# Mutations in a minibinder against a PBP-family phospholipid-binding protein

A phenylalanine on a surface loop marked this site on the target, a PBP-family phospholipid-binding protein from Gammaproteobacteria. Prolines and other loop residues supplied much of the surrounding surface. All structures and effects on binding described here were computed, not measured.

Target: MRLTSPAFDDGETIPARYTPVNHNELPPLEFREVPAQARSLAVVIEDQDSPLGAEVTHWLAWNIPPETGHLDASALPEGVRLGTDSFGEVGYTGPNPPEGRHHYRFRVLALDGELALAEGATRSEFNRAVDGRILAEAELTGVYENYIDEAGGEGAPGDE

Starting binder, 82 residues: NEMEEIRKKLEEAKDELLEKDYEKLKKRVEKMLKGVESIDPDKIEEEERKNMILARKWHVINMIKIYRKRRKKLKKEREERQ

Structure prediction before any mutation:
């Protein structure tokens, strides 16, 4: 199973359009080579460089049809449910690292069935629901750093 | 507590931000704080609850930093056009 994005390559910068200070849209995702036994897909987006480990959740989605090849913010398939991220949103919150360059892990899980979880479920509820049900997993890493592009727009700190 | 600290940080920043940015962030902060308090304790592990509070604190602090830079940049651009 493979997870890619047309918006950025594995290990490369997530475009600023997908961050909270801009449009805060889910980056487009593509799923390939999904196991034939998969009954649903789930996606988790998490910050790998949080001091709290992988538990800072930026997006949580499940009951994605296993035949889904392309997923983006404009057209979620019918039946997809969204969890509550670490920021209190039922939906996507893009990268906003407090310092330095953070690595954001996009994970797709192929599951042996659909989850009986209500919209807005917590990461803890999701983790319990998927336990023992994962057939395959793939990941894509994006990076982001606030203030990484200093061309022209940032100015010297003392410019008042 | 951590949630009250988040509110305090925002109020301390009020005069440093464009009014529209402050009002937008204030609304987001209140939604964030209510969201955690309303979660049934049986539906969330204690570690996840701590992580949510810290993640929200850092998000707010960083948004304040970005909005301060936005106001400073706008002021500089206006002065350069005069």
């Amino acid at each position: 199973m493979r997870l890619t994005s047309p918006a950025f390559d594995d290990g490369e910068t997530i475009p600023a359009r997908y961050t909270p200070v801009n449009h805060n849209e889910l980056p487009p995702l593509e799923f390939r080579e999904v196991p034939a036994q998969a009954r649903s897909l789930a996606v988790v987006i998490e910050d790998q460089d949080s001091p709290l480990g992988a538990e800072v959740t930026h997006w949580l989605a499940w009951n994605i049809p296993p035949e889904t090849g392309h997923l983006d913010a404009s057209a979620l398939p019918e039946g997809v449910r969204l969890g509550t991220d670490s920021f209190g949103e039922v939906g996507y919150t893009g990268p906003n690292p407090p310092e330095g360059r953070h690595h954001y892990r996009f994970r797709v899980l192929a599951l042996d069935g659909e989850l009986a979880l209500a919209e807005g479920a917590t990461r803890s509820e999701f983790n319990r629901a998927v336990d023992g049900r994962i057939l395959a997993e793939a990941e894509l890493t994006g990076v982001y750093e606030n203030y990484i592009d200093e061309a022209g727009g940032e100015g010297a700190p003392g410019d008042e | 507590n951590e949630m009250e600290e988040i509110r305090k940080k925002l109020e301390e920043a009020k005069d440093e931000l464009l009014e529209k940015d402050y009002e937008k962030l204030k609304k987001r902060v209140e939604k964030m704080l209510k969201g955690v308090e309303s979660i049934d304790p049986d539906k969330i592990e204690e570690e996840e609850r701590k992580n949510m509070i810290l993640a929200r604190k850092w998000h707010v602090i960083n948004m304040i930093k970005i909005y301060r830079k936005r106001r400073k940049k706008l002021k500089k651009e206006r002065e350069e056009r005069q």

The binder met the target mainly through helix 3, with further contacts from helix 2 and the intervening loop. Every mutation was in the binder, and each variant was made from and compared with the current lead, initially the starting design.

## 1. K43->H, I44->V, K72->P

Together, K43->H, I44->V and K72->P were predicted to impair binding severely and were discarded. In the loop, K43 had lain against target E125 and made a backbone hydrogen bond to target T122, while I44 only grazed the surface. K72 had no stable contact, but proline there could have disrupted helix 3. No reliable pose emerged, and the cause remained unassigned.

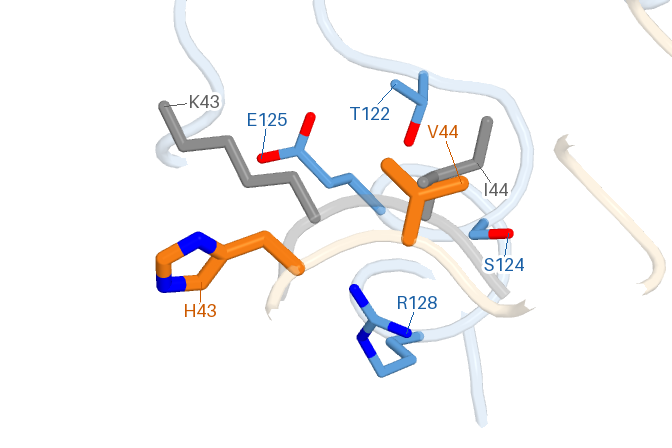
K43->H and I44->V overlaid on the earlier pose, with old side chains gray, new ones orange, and target T122, S124 and E125 blue. Throughout, dashed lines are the polar contacts of just the one model drawn; the discussion ignores those that don't recur across predictions.

## 2. A55->S, K75->R

The helix 3 pair A55->S and K75->R was predicted to impair binding greatly and was dropped. A55 had rested on target F87, whereas K75 had no consistent partner. A hydroxyl may have been costly to bury against that ring, although the variant gave no dependable pose to support this.

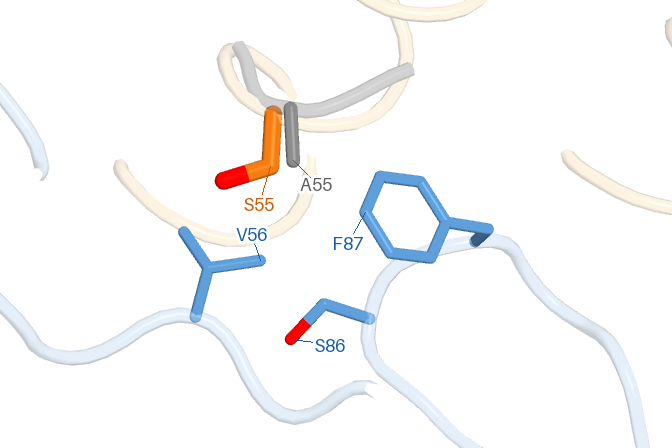
A55->S beside target V56, S86 and F87.

## 3. K43->E, E47->G, E79->S

Combining K43->E, E47->G and E79->S was predicted to impair binding, so the current lead stood. Glutamate at loop position 43 might have repelled target E125. In helix 3, E47 had only brushed target E55 and E79 lacked a steady contact, but glycine could have loosened the helix. The new pose was too uncertain to separate these possibilities.

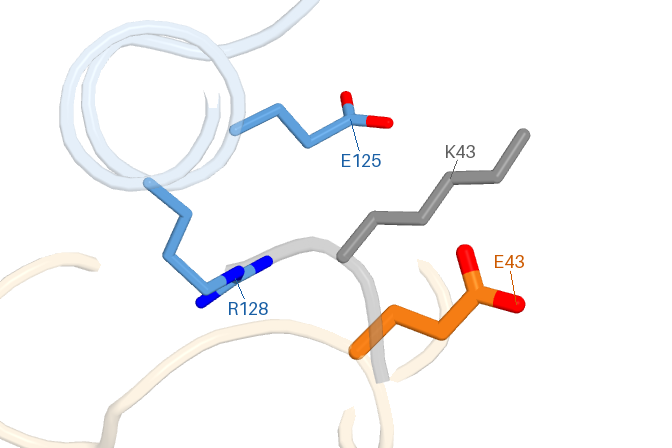
K43->E overlaid on the earlier pose, near target E125 and R128.

## 4. N62->T

N62->T was predicted to improve binding, and this variant became the current lead. From helix 3, asparagine had hydrogen-bonded to target N96 and the backbone of target P97. Threonine gave up those bonds but kept the packing against target N96 and P98. Binder K43 and E45 also lost their backbone hydrogen bonds to the target. These losses did not explain the gain, though a compact, partly nonpolar side chain may have suited the proline-rich surface.

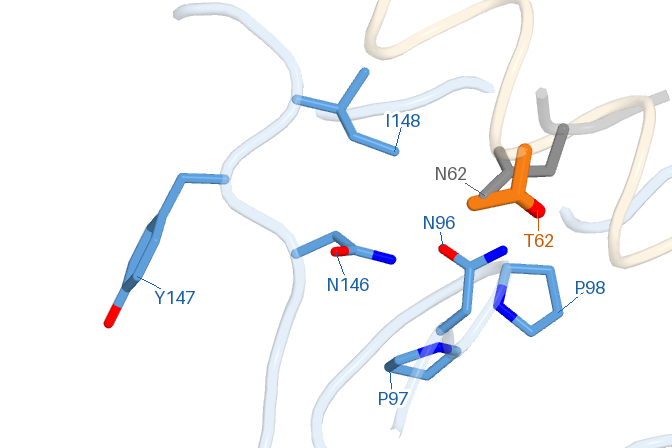
N62->T beside target N96, P97 and P98.

## 5. N51->Y

The helix 3 mutation N51->Y was predicted to impair binding and was not kept. Asparagine had scarcely reached target L52 and A54, whereas tyrosine settled against both. More contact therefore did not yield a better prediction, for reasons the contacts left unclear.

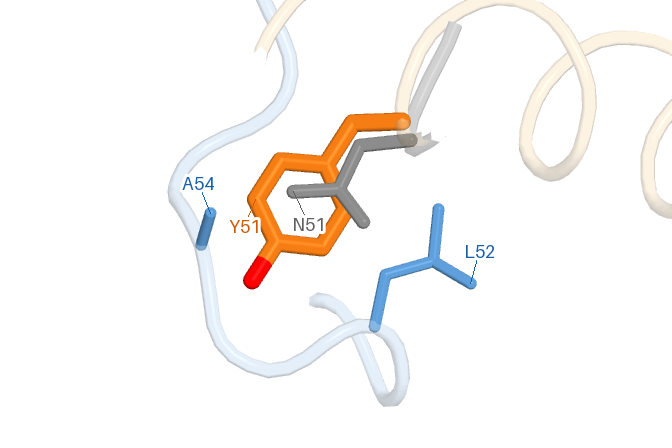
N51->Y with target L52 and A54.

## 6. K43->S

K43->S left predicted binding essentially unchanged and was not adopted. Lysine had only skimmed target E125 in the current lead. With serine, the loop regained its backbone hydrogen bond to target T122, and binder I44 leaned on that same residue, suggesting that these contacts added little.

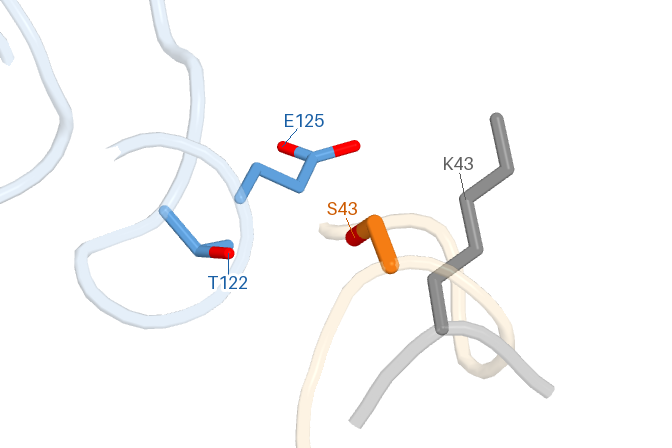
K43->S near target T122 and E125.

## 7. E48->D

Shortening a helix 3 side chain through E48->D was predicted to impair binding sharply, and glutamate was retained. E48 had hydrogen-bonded to target S124, and the variant could not be placed reliably. Because aspartate preserves the charge, the loss probably reflected shorter reach, or perhaps its weaker preference for helices.

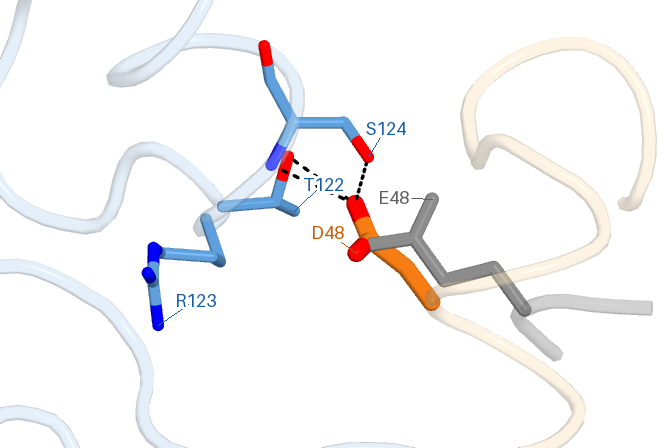
E48->D beside target T122, R123 and S124.

## 8. L54->F, I61->V, T62->D

A variant carrying L54->F, I61->V and T62->D in helix 3 was predicted to impair binding severely and was set aside. L54 had packed against target L52, and T62 against target N96 and P98, while I61 had no regular partner. Crowding by phenylalanine or burial of aspartate's charge was plausible, but no trustworthy pose was obtained.

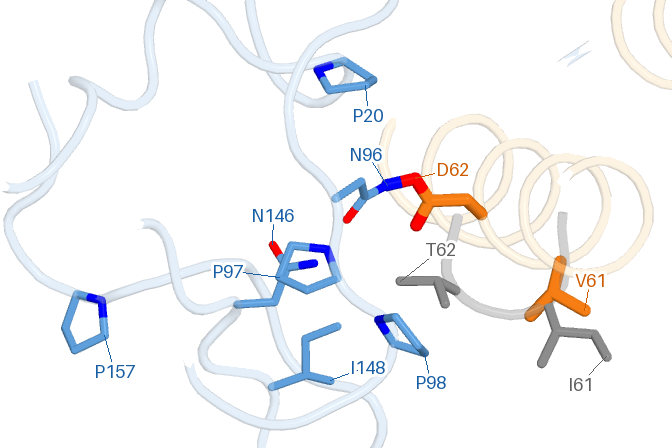
T62->D and I61->V with target N96, P97, P98 and I148.

## 9. E48->P, R56->W

E48->P with R56->W was predicted to impair binding heavily, and neither was carried forward. These helix 3 mutations removed the side chains that had hydrogen-bonded to target S124 and the backbone of target S86, respectively. Tryptophan may also have been too bulky where arginine had lain against target F87. The variant's placement was unresolved.

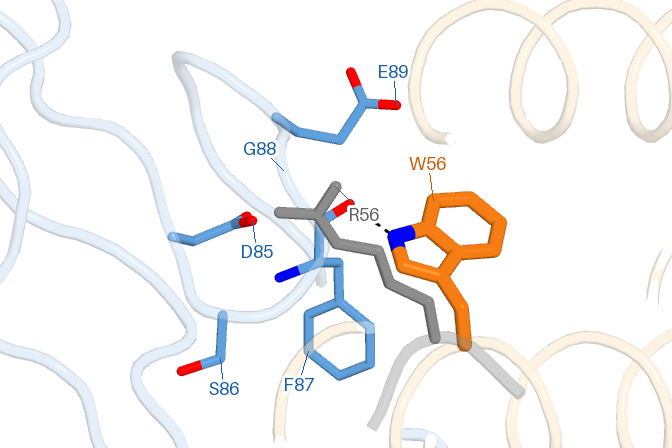
R56->W beside target S86, F87 and G88.

## 10. R28->Q, E48->M, K65->Y

The set R28->Q, E48->M and K65->Y was predicted to impair binding greatly and was rejected. R28, in helix 2, had formed a salt bridge with target E89 and a hydrogen bond with target T93, while K65 in helix 3 hardly met target I148. Glutamine lacks arginine's charge, and methionine is a poor substitute for the E48 hydrogen bond to target S124. Either loss might have contributed, but no clear pose was available.

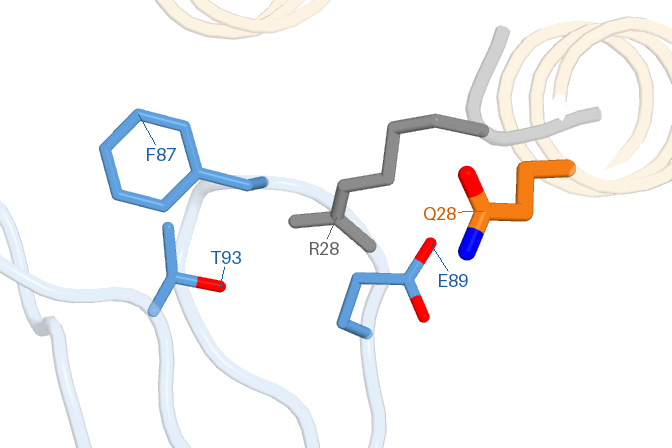
R28->Q near target F87, E89 and T93.

## 11. K76->R

The conservative exchange K76->R was predicted to improve binding and entered the current lead. Neither side chain at this helix 3 position held a steady target contact. Elsewhere, binder K43 and E45 recovered backbone hydrogen bonds to target T122 and S124, and K43 again lay against target E125. Any benefit appeared indirect, with no local contact to explain it.

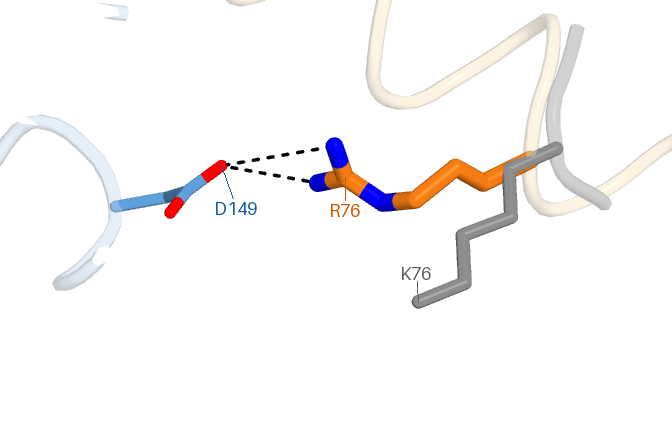
K76->R with target D149.

## 12. K31->N, N51->Y, L54->V

Introduced together, K31->N, N51->Y and L54->V were predicted to impair binding severely, leaving the current lead in place. Helix 2 lost the K31 salt bridge to target E89, and the binder shifted. Y51 now met target S50, P51 and P98, while position 54 moved from target L52 to P98. Binder R28 and K43 lost their hydrogen bonds to target T93 and T122. The new packing apparently failed to compensate.

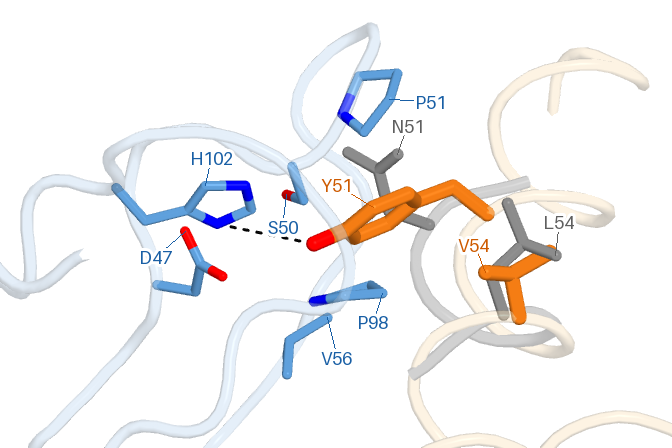
N51->Y and L54->V near target S50, P51 and P98, with the old binder overlaid on the new pose.

## 13. H59->N

On its own, H59->N was predicted to impair binding drastically, so histidine stayed. From helix 3, H59 had nestled among target P20, F87 and N96 while hydrogen-bonding to that asparagine. The variant had no credible pose. Asparagine can mimic some of histidine's hydrogen bonding, so the ring's size and shape probably mattered too.

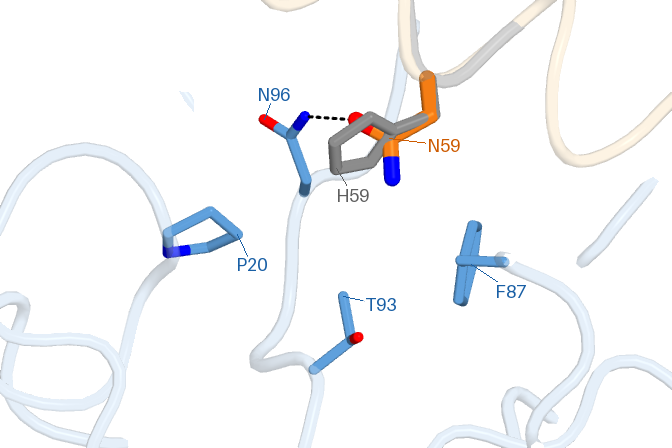
H59->N among target P20, F87, T93 and N96.

## 14. N51->F, I66->E

Predicted binding was about the same after N51->F and I66->E, and neither helix 3 mutation was kept. F51 gained packing against target L52 and V56, while E66 kept target V21 and N146 but lost I148. Binder R56 gained a hydrogen bond to the target F87 backbone and binder Y67 met target V21, but K43 and E45 lost loop contacts. Gains and losses may have cancelled.

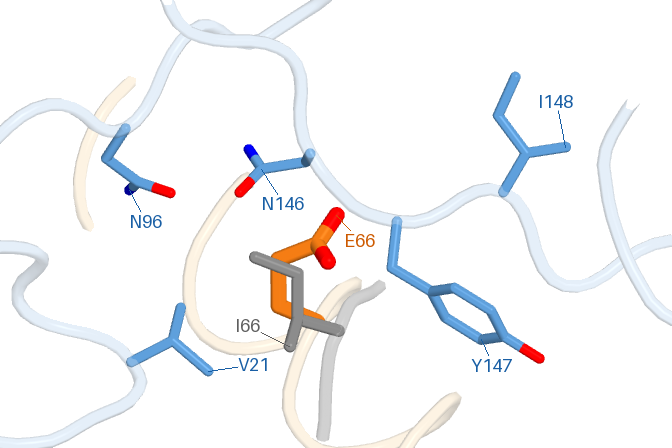
I66->E beside target V21, N146 and I148.

## 15. N51->H, R56->I, T62->H

Jointly, N51->H, R56->I and T62->H were predicted to improve binding, and all entered the current lead. H51 lightly touched target L52 and A54, and H62 preserved packing against target N96 and P98. I56 gave up the hydrogen bond to the target S86 backbone but stayed against target F87, whose ring may have favored a nonpolar neighbor. Binder M32 and I39 gained contact with target E89 and T122, respectively, while the K31 salt bridge and the loop's backbone hydrogen bonds disappeared. No single mutation could be credited.

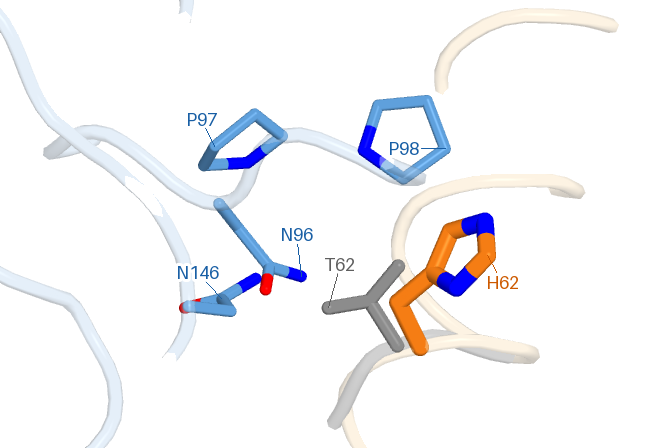
T62->H near target N96, P97, P98 and N146.

## 16. W58->I, H62->T

W58->I, paired with the reversal H62->T, was predicted to improve binding, and both were carried forward. In helix 3, W58 had rested on target L52, whereas I58 engaged both L52 and P98 of the target. T62 kept histidine's partners, target N96 and P98. Smaller, branched side chains may have fitted these loops more closely, though their separate effects were unknown.

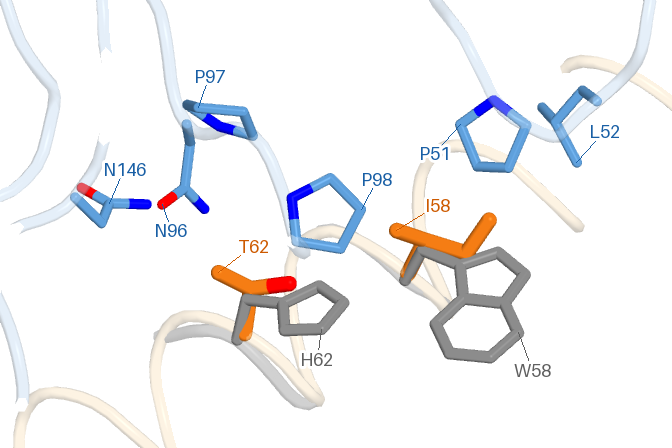
H62->T and W58->I with target L52, N96 and P98.

## 17. H51->F, I56->W

The aromatic substitutions H51->F and I56->W were predicted to impair binding greatly and were discarded. H51 by now packed against target L52 and V56, and phenylalanine kept these and added target A54. W56, however, lost most of isoleucine's contact with target F87. Tryptophan seemed the likelier cause, since F51 had been tolerated in variant 14, albeit in a different background.

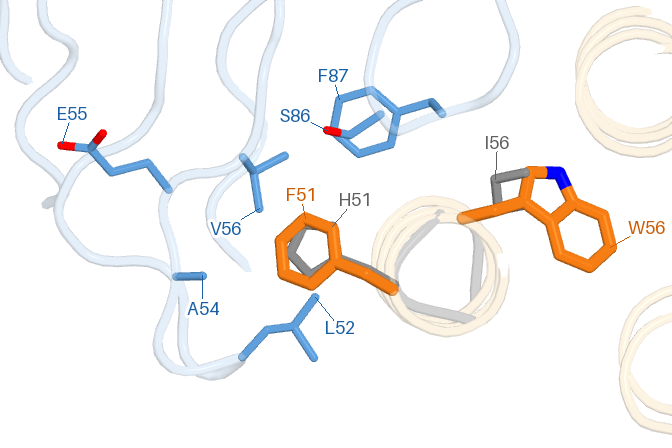
H51->F and I56->W beside target L52, A54, V56 and F87.

## 18. K73->R

K73->R made no appreciable difference to predicted binding and was not retained. Lysine at this helix 3 position had no lasting partner, while arginine reached target G152. That glycine lay in the target's probably flexible tail, where a contact might have offered little.

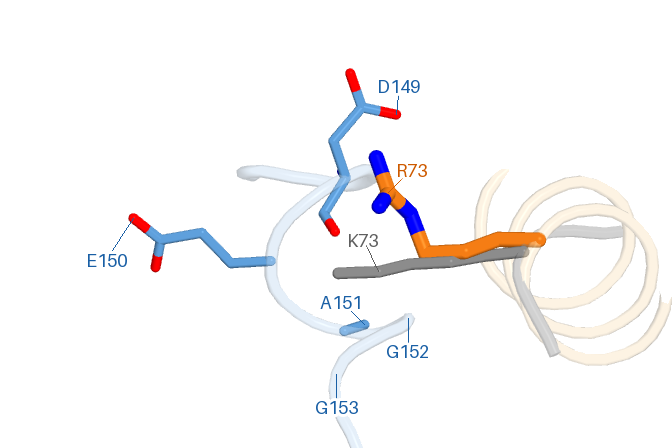
K73->R near target A151, G152 and G153.

## Final design

Variant 16 was the best overall, carrying N51->H, R56->I, W58->I, N62->T and K76->R. Together these were predicted to improve binding greatly over the start, with a confidently modelled interface.

Final binder: NEMEEIRKKLEEAKDELLEKDYEKLKKRVEKMLKGVESIDPDKIEEEERKHMILAIKIHVITMIKIYRKRRKKLKREREERQ

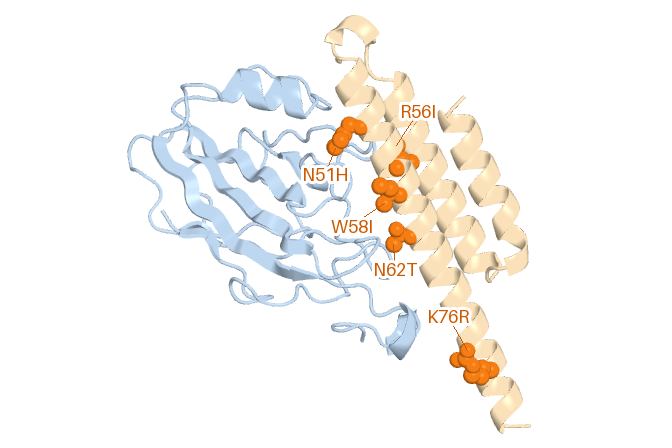
The final complex, with the target pale blue, the binder pale orange, and side chains differing from the start as orange spheres.

## What the target wanted from a binder

The predictions favored a largely nonpolar helix face with specific polar anchors. Single mutations supported glutamate at binder position 48, reaching target S124, and histidine at 59, among target P20, F87 and N96. Even similar replacements at these positions were predicted to impair binding severely. Threonine was preferred to asparagine at 62, against target N96 and P98.

In the best model, binder M32, A55 and I56 surrounded target F87, binder H51, L54 and I58 covered target L52, and binder M63 and I66 met target V21. Support for these side chains came from contacts or combined mutations and was less direct. Arginine was favored at binder position 76 without a steady contact.

The predictions argued against shortening E48, removing the H59 ring, or placing tyrosine at 51. More tentatively, because other mutations accompanied them, they disfavored serine at 55, tryptophan at 56, aspartate at 62, and proline or glycine within helix 3.